# Side-chain replacements in a minibinder against a bacterial immunity protein 40 domain-containing protein

Target sequence: MNELIDIYINNGFSLFKQEESTVIISTKLSMRVLDILEGLNVLVLGGDIYRKSGDDFEHTYDNWYYAGNVHSESLEVARQYLDNLKEQELYVSFVFK

Starting binder, 63 residues: MKARIVALLLRAFRSLRVTMTVRERDAGGELVTVKVTPLEDDPTIIRIAEDLVDYLRENTGVQ

Predicted starting complex, target first:
């Protein structure tokens, strides 16, 4: 838990756009986050992808979701989705359960 | 600043109801009040919520 908090405190950005308040992190950190979540037995229901635009962030309208209830399956779906994005200048907002 | 990040991380969990109130202090800072209610009797989610709330209390003075 402390490692997850540290990642978000040191690398997170707060968004207050379009009726939704959320926190985002670089997709380059996404595999590290998913590794931590595997140890916490947390479902990853999905996420939304943002792009940095100047001093702000824009919604790219790329997203994924997982409709099941199997912990390891939810992580595998997230890893597969984010693996193609982790080398880009993108940011993710996760949804957990 | 740290309180907002942690509160928003709490809100990422759909098994938690998180109410966050931000008010400006007279001295020019901000006061963040966070209320967390578990929606499920799931020991894993409850432990996660407690860890995040404990962090908030220890580092930010949030309830």
């Amino acid at each position: 838990m402390n490692e997850l908090i540290d990642i978000y405190i040191n690398n997170g950005f707060s968004l207050f756009k379009q009726e939704e308040s959320t926190v985002i992190i670089s997709t380059k950190l996404s595999m590290r986050v998913l590794d931590i979540l595997e140890g916490l037995n947390v479902l990853v229901l999905g996420g939304d992808i943002y792009r940095k635009s100047g001093d702000d962030f824009e919604h790219t309208y790329d997203n994924w979701y997982y409709a099941g209830n199997v912990h390891s399956e939810s992580l595998e779906v997230a890893r597969q989705y984010l693996d193609n994005l982790k080398e880009q200048e993108l940011y993710v907002s996760f949804v957990f359960k | 600043m740290k309180a907002r990040i942690v509160a928003l991380l709490l809100r990422a969990f759909r098994s938690l109801r998180v109410t966050m109130t931000v008010r400006e202090r007279d001295a020019g800072g901000e006061l963040v009040t966070v209320k967390v209610t578990p929606l499920e009797d799931d020991p894993t989610i409850i432990r996660i919520a407690e860890d995040l709330v404990d962090y908030l209390r220890e580092n930010t003075g949030v309830q």

The target is a bacterial immunity protein 40 domain-containing protein, possibly one domain of it. Its site combines a largely hydrophobic helical face (L4, I5, Y8, I9), loop residues such as M1 and V42, and strands carrying S14, S21 to V23, and S93 to K97. The binder meets it with two helices and several loop residues.

All structures here are predicted, and every binding outcome is computed from them rather than measured. Each mutant is compared with the baseline, the best design so far.

## 1. K2->W/V6->F

Q: What happens when two aromatic rings enter the binder's first helix?

A: Predicted affinity falls sharply. Binder K2 and V6 both rest against target I9, whereas the mutant cannot be placed reliably. The rings may crowd the target helix, though neither is tested alone. The starting design remains the baseline.

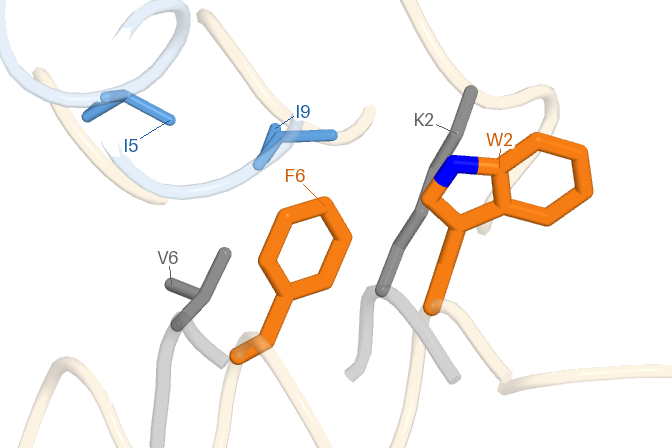
K2->W/V6->F near target I5 and I9, with old side chains gray, new ones orange and target residues blue. The close-ups each come from a single predicted structure, whose polar contacts are dashed; the text follows the consensus of the predictions, so the two can differ.

## 2. E50->Q/D51->E

Q: How do two conservative replacements in the second helix fare?

A: Predicted binding is essentially unchanged, and the baseline stays. Binder position 50 has no lasting target contact with either residue, and position 51 lies against target M1 with either length of acidic side chain.

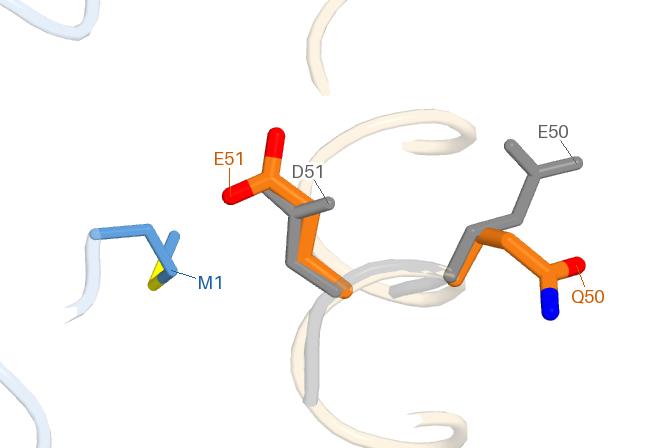
E50->Q/D51->E with target M1.

## 3. I5->T

Q: What does threonine do in place of binder I5?

A: It is predicted to be very damaging and is not kept. The isoleucine nestles among target Y8, I9, G12, F13 and V23, while the mutant has no dependable binding mode. A smaller, polar side chain probably fills this mostly hydrophobic patch poorly.

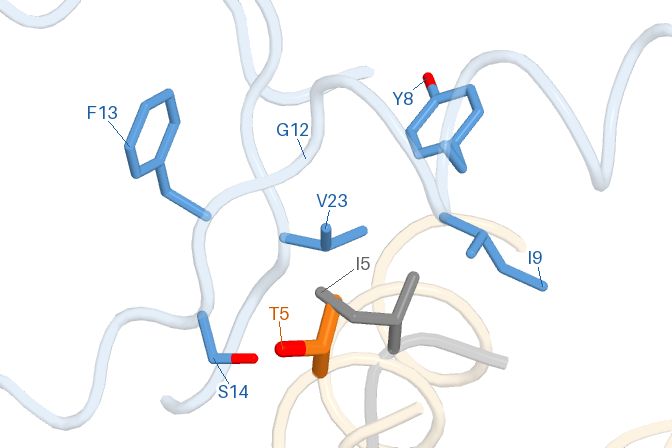
I5->T laid onto the baseline pose, near target Y8, I9, G12, F13 and V23.

## 4. F13->Y/T44->S

Q: What if binder F13 gains a hydroxyl while T44 loses a methyl?

A: Predicted binding is greatly reduced, so the baseline holds. Binder F13 contacts target V42 and F96, and binder T44 meets target N41. The mutant's placement is uncertain. A hydroxyl may be unwelcome between nonpolar neighbours, but either replacement could contribute.

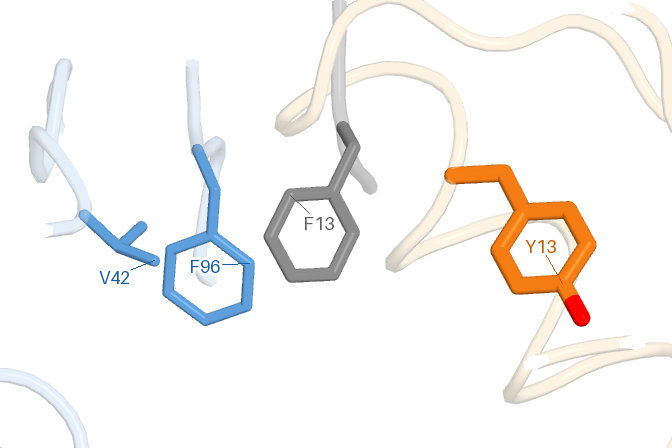
F13->Y overlaid on the baseline pose, with target V42 and F96.

## 5. R4->L

Q: How does leucine compare with arginine at binder position 4?

A: Predicted affinity rises, and this mutant becomes the baseline. Arginine only grazes target S14 and F16, while leucine settles against both, plausibly because a compact nonpolar group fits this strand surface better. Elsewhere, binder V22 reaches target F16, binder R11 reaches target S21, and binder I5 trades target I9 and G12 for S14.

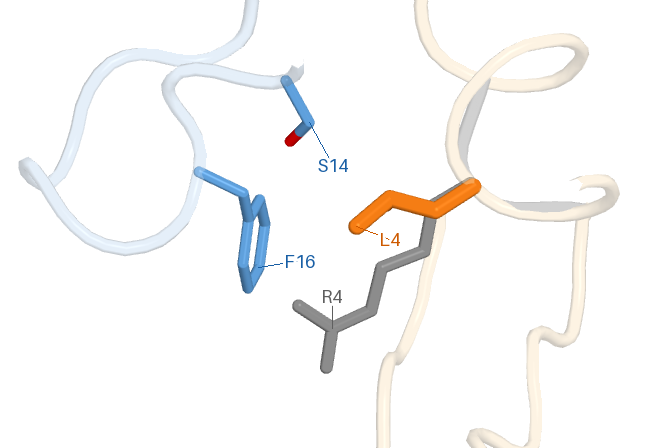
R4->L beside target S14 and F16.

## 6. I45->Y/L52->Y

Q: What follows from putting two tyrosines in the second helix?

A: The pair is predicted to be strongly damaging and is dropped. In the baseline, binder I45 touches target K97, and binder L52 touches target M1 and I5. No trustworthy complex emerges for the mutant, perhaps because one or both rings lack room.

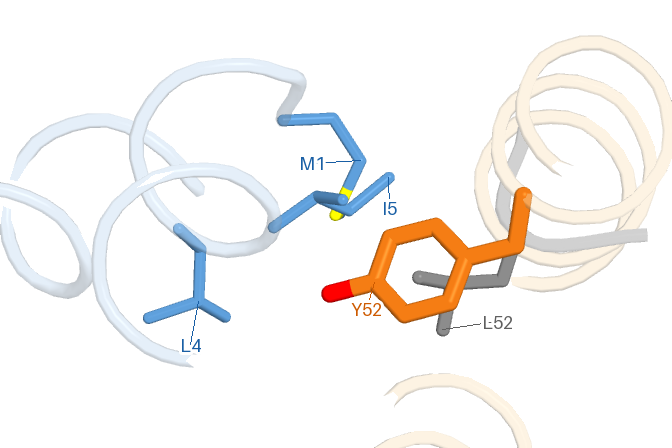
L52->Y with target M1, L4 and I5.

## 7. L8->D/L52->A

Q: What if two interface leucines become aspartate and alanine?

A: Predicted binding is improved, and both replacements carry forward. Binder L8 lies across target S14, S21, T22 and V23. Aspartate occupies the same spot and hydrogen bonds to both serines, while binder A52 loses target M1 and only brushes target I5. Pairing with the serine hydroxyls is a plausible source of the gain, although the two effects are not separated.

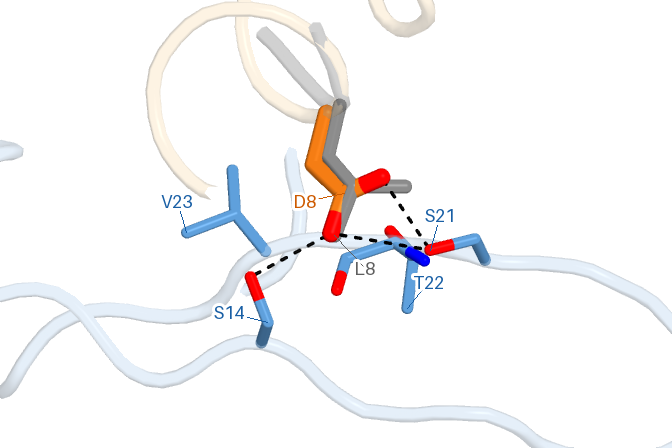
L8->D among target S14, S21, T22 and V23.

## 8. A12->Q/T60->L

Q: What comes of glutamine at binder position 12 with leucine at 60?

A: The combination is predicted to be highly advantageous and becomes the baseline. Binder A12 touches target F96 and shares a backbone hydrogen bond with it. Glutamine keeps both interactions, reaches target V23 and F94, and hydrogen bonds to target S93 and the V23 backbone. Binder L60 skims target I9, where T60 has no stable contact. The contacts suggest that glutamine matters more, but it is not tested alone.

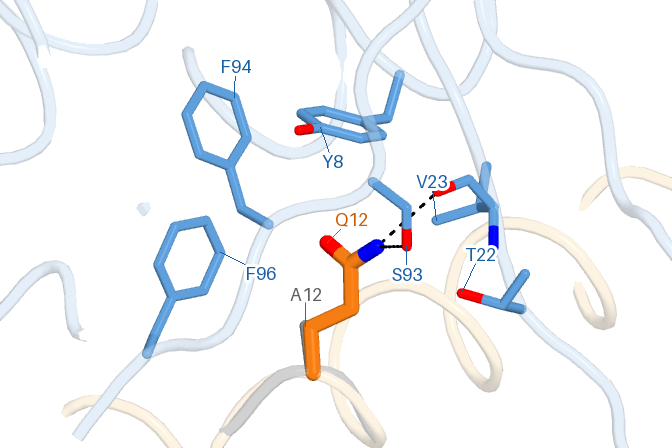
A12->Q with target Y8, T22, V23, S93, F94 and F96.

## 9. D8->L/L39->I

Q: What happens when leucine returns to position 8, alongside isoleucine at 39?

A: Predicted affinity falls steeply, and the baseline stands. Binder L8 covers the same strand surface but cannot hydrogen bond to target S14 and S21, and binder Q12 loses its bond to target S93. Position 39 has no persistent target contact either way. The lost hydrogen bonds are the likelier cause, though an indirect effect of binder I39 is possible.

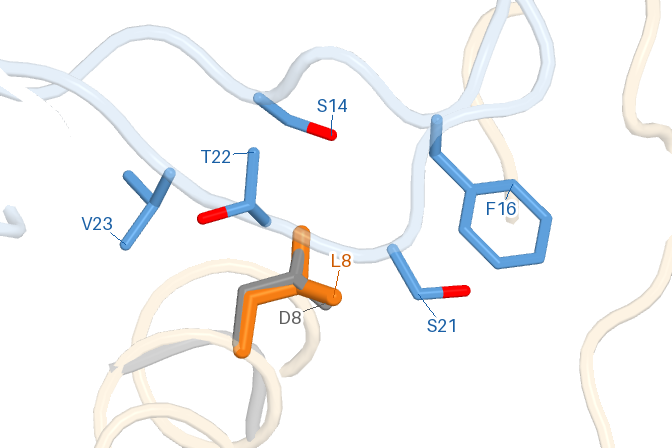
D8->L near target S14, F16, S21, T22 and V23.

## 10. R14->M

Q: How does methionine behave in place of the binder's loop residue R14?

A: Predicted binding is much reduced, so arginine stays. It leans on target V95 and forms a backbone hydrogen bond with target F96, whereas the mutant has no reliable placement. Methionine offers the same backbone groups, which suggests that arginine's length or charge helps hold the loop in position.

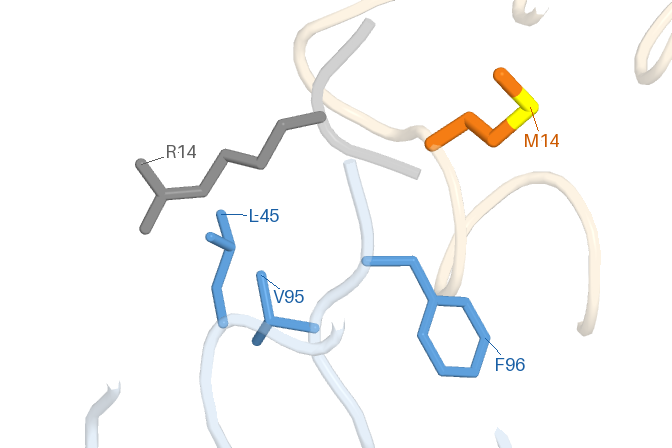
R14->M laid onto the baseline pose, with target L45, V95 and F96.

## 11. R14->I/E40->W

Q: What if two charged loop residues turn hydrophobic?

A: This is predicted to be severely damaging, and neither replacement is kept. Binder position 14 loses its hold on target V95 and F96, and the salt bridge from binder E40 to target K97 disappears. Neither new residue finds a steady partner, so both losses may contribute.

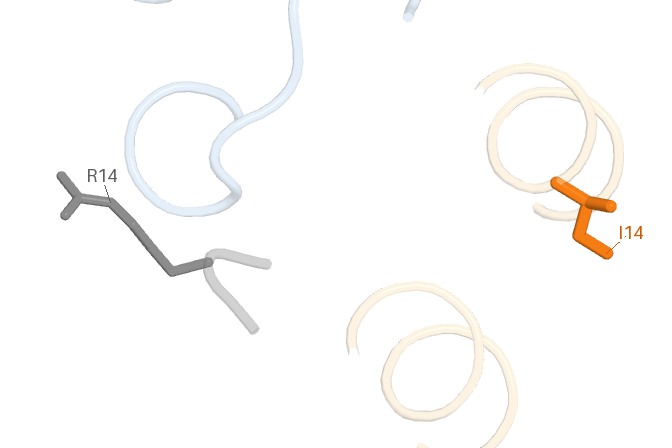
R14->I with the old binder laid onto the new pose and no target residue close enough to draw.

## 12. I5->S

Q: What is the effect of serine at binder position 5?

A: Predicted affinity falls a long way, leaving the baseline in place. Binder I5 now rests on target Y8, and the serine mutant cannot be positioned with confidence. Together with the threonine result, this suggests a need for nonpolar bulk here.

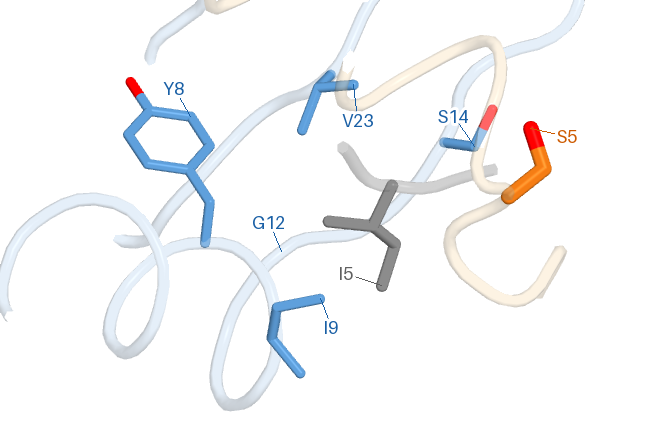
I5->S near target Y8, I9, G12, S14 and V23.

## 13. F13->Y

Q: What does tyrosine at binder position 13 do on its own?

A: Predicted binding is reduced, and phenylalanine stays. Both rings contact target V42 and F96, so the contacts do not explain the difference. The cost of putting a hydroxyl in nonpolar surroundings would fit both this result and mutant 4.

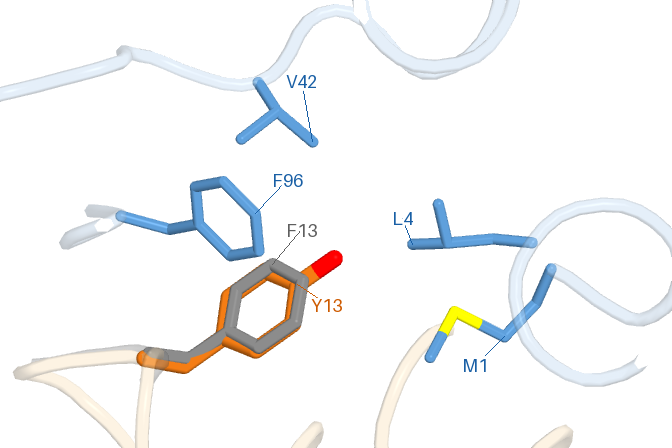
F13->Y with target M1, L4, V42 and F96.

## 14. K2->V/S15->W

Q: How does valine at position 2 fare with tryptophan at 15?

A: Predicted affinity falls heavily, and the pair is set aside. Binder V2 touches target I9 just as lysine does, and binder W15 lies against target K97, which serine hardly reaches. These contacts leave the loss unexplained.

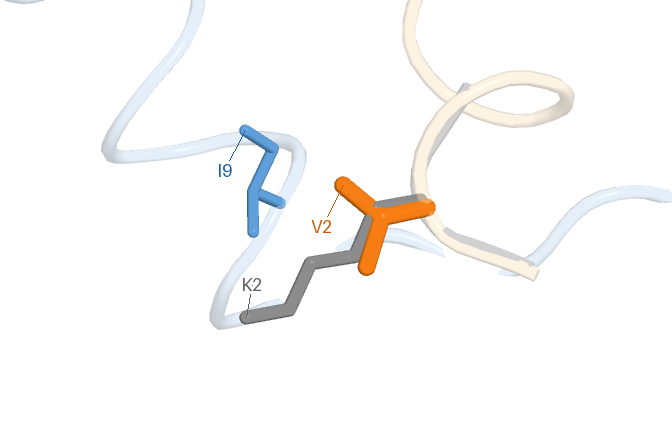
K2->V beside target I9.

## 15. R11->Y/R14->F

Q: What happens when aromatic residues replace two binder arginines?

A: Predicted binding is drastically reduced, and both arginines remain. Binder R11 only brushes target S21, while binder R14 engages target V95 and F96. The mutant's binding mode is unresolved. Losing R14 could be enough, as in mutant 10, but tyrosine may also play a part.

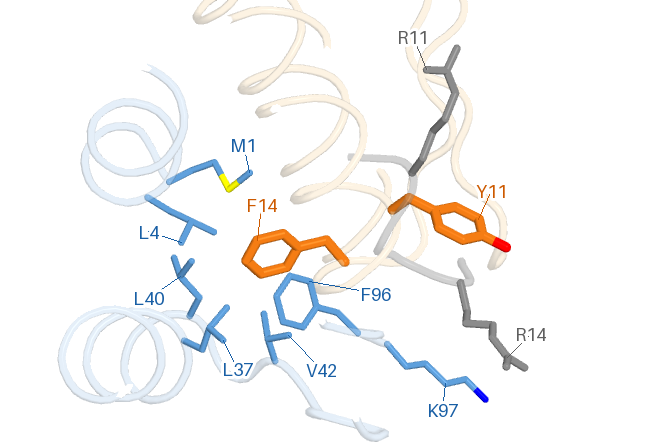
R11->Y/R14->F overlaid on the baseline pose, with target residues including L40, V42, F96 and K97.

## 16. L4->E/L60->F

Q: What do glutamate at position 4 and phenylalanine at 60 bring?

A: They are predicted to be damaging together, so the baseline is retained. Binder E4 makes only glancing contact with target S14, where leucine sits snugly, and binder D8 loses its packing against target S21. Binder F60 meets target I9 more fully than leucine does. Looser contact with the strands may be responsible, but neither replacement is isolated.

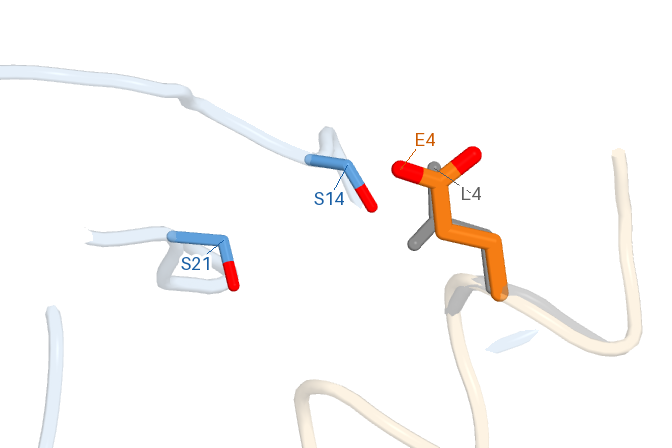
L4->E near target S14 and S21.

## 17. D8->N

Q: What if binder D8 becomes a neutral amide?

A: The replacement is predicted to be tolerated, with about the same binding, and the baseline keeps aspartate. Asparagine preserves the hydrogen bonds to target S14 and S21 and adds one to the target T22 backbone, without evident benefit. Hydrogen bonding therefore seems to matter more here than negative charge.

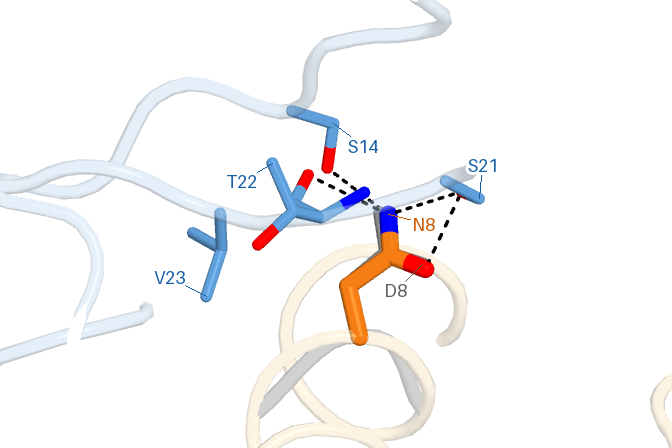
D8->N among target S14, S21, T22 and V23.

## The best design

The best design is mutant 8, which carries R4->L/L8->D/A12->Q/L52->A/T60->L. Its modelled interface is confident, and its predicted binding is greatly improved over the start.

Final sequence: MKALIVADLLRQFRSLRVTMTVRERDAGGELVTVKVTPLEDDPTIIRIAEDAVDYLRENLGVQ

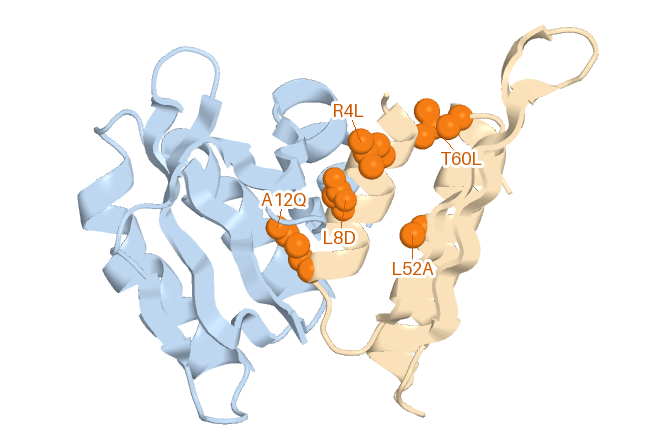
The final complex, with the target pale blue, the binder pale orange and side chains that differ from the start as orange spheres.

## What this target wants from a binder

The predictions favor a hydrophobic centre bordered by hydrogen bonds to the target's strands. In the centre, they prefer nonpolar bulk at binder position 5 against target Y8, and phenylalanine at binder position 13 against target V42 and F96. Binder V6, L9 and Y55 also cover the target helix, though their individual needs are untested.

Along the strands, they favor leucine at binder position 4 and a short hydrogen-bonding residue, aspartate or asparagine, at position 8 facing target S14 and S21. Glutamine at position 12 reaches target S93 and the V23 backbone, with its predicted benefit seen only alongside binder L60. In the binder's loops, R14 holds against target V95 and F96, and E40 pairs with target K97.

The predictions argue against small polar residues at binder position 5, tyrosine at 13 and hydrophobic replacements for R14. They also disfavor every tested pair that introduces an aromatic ring, although those pairs do not reveal which member is at fault.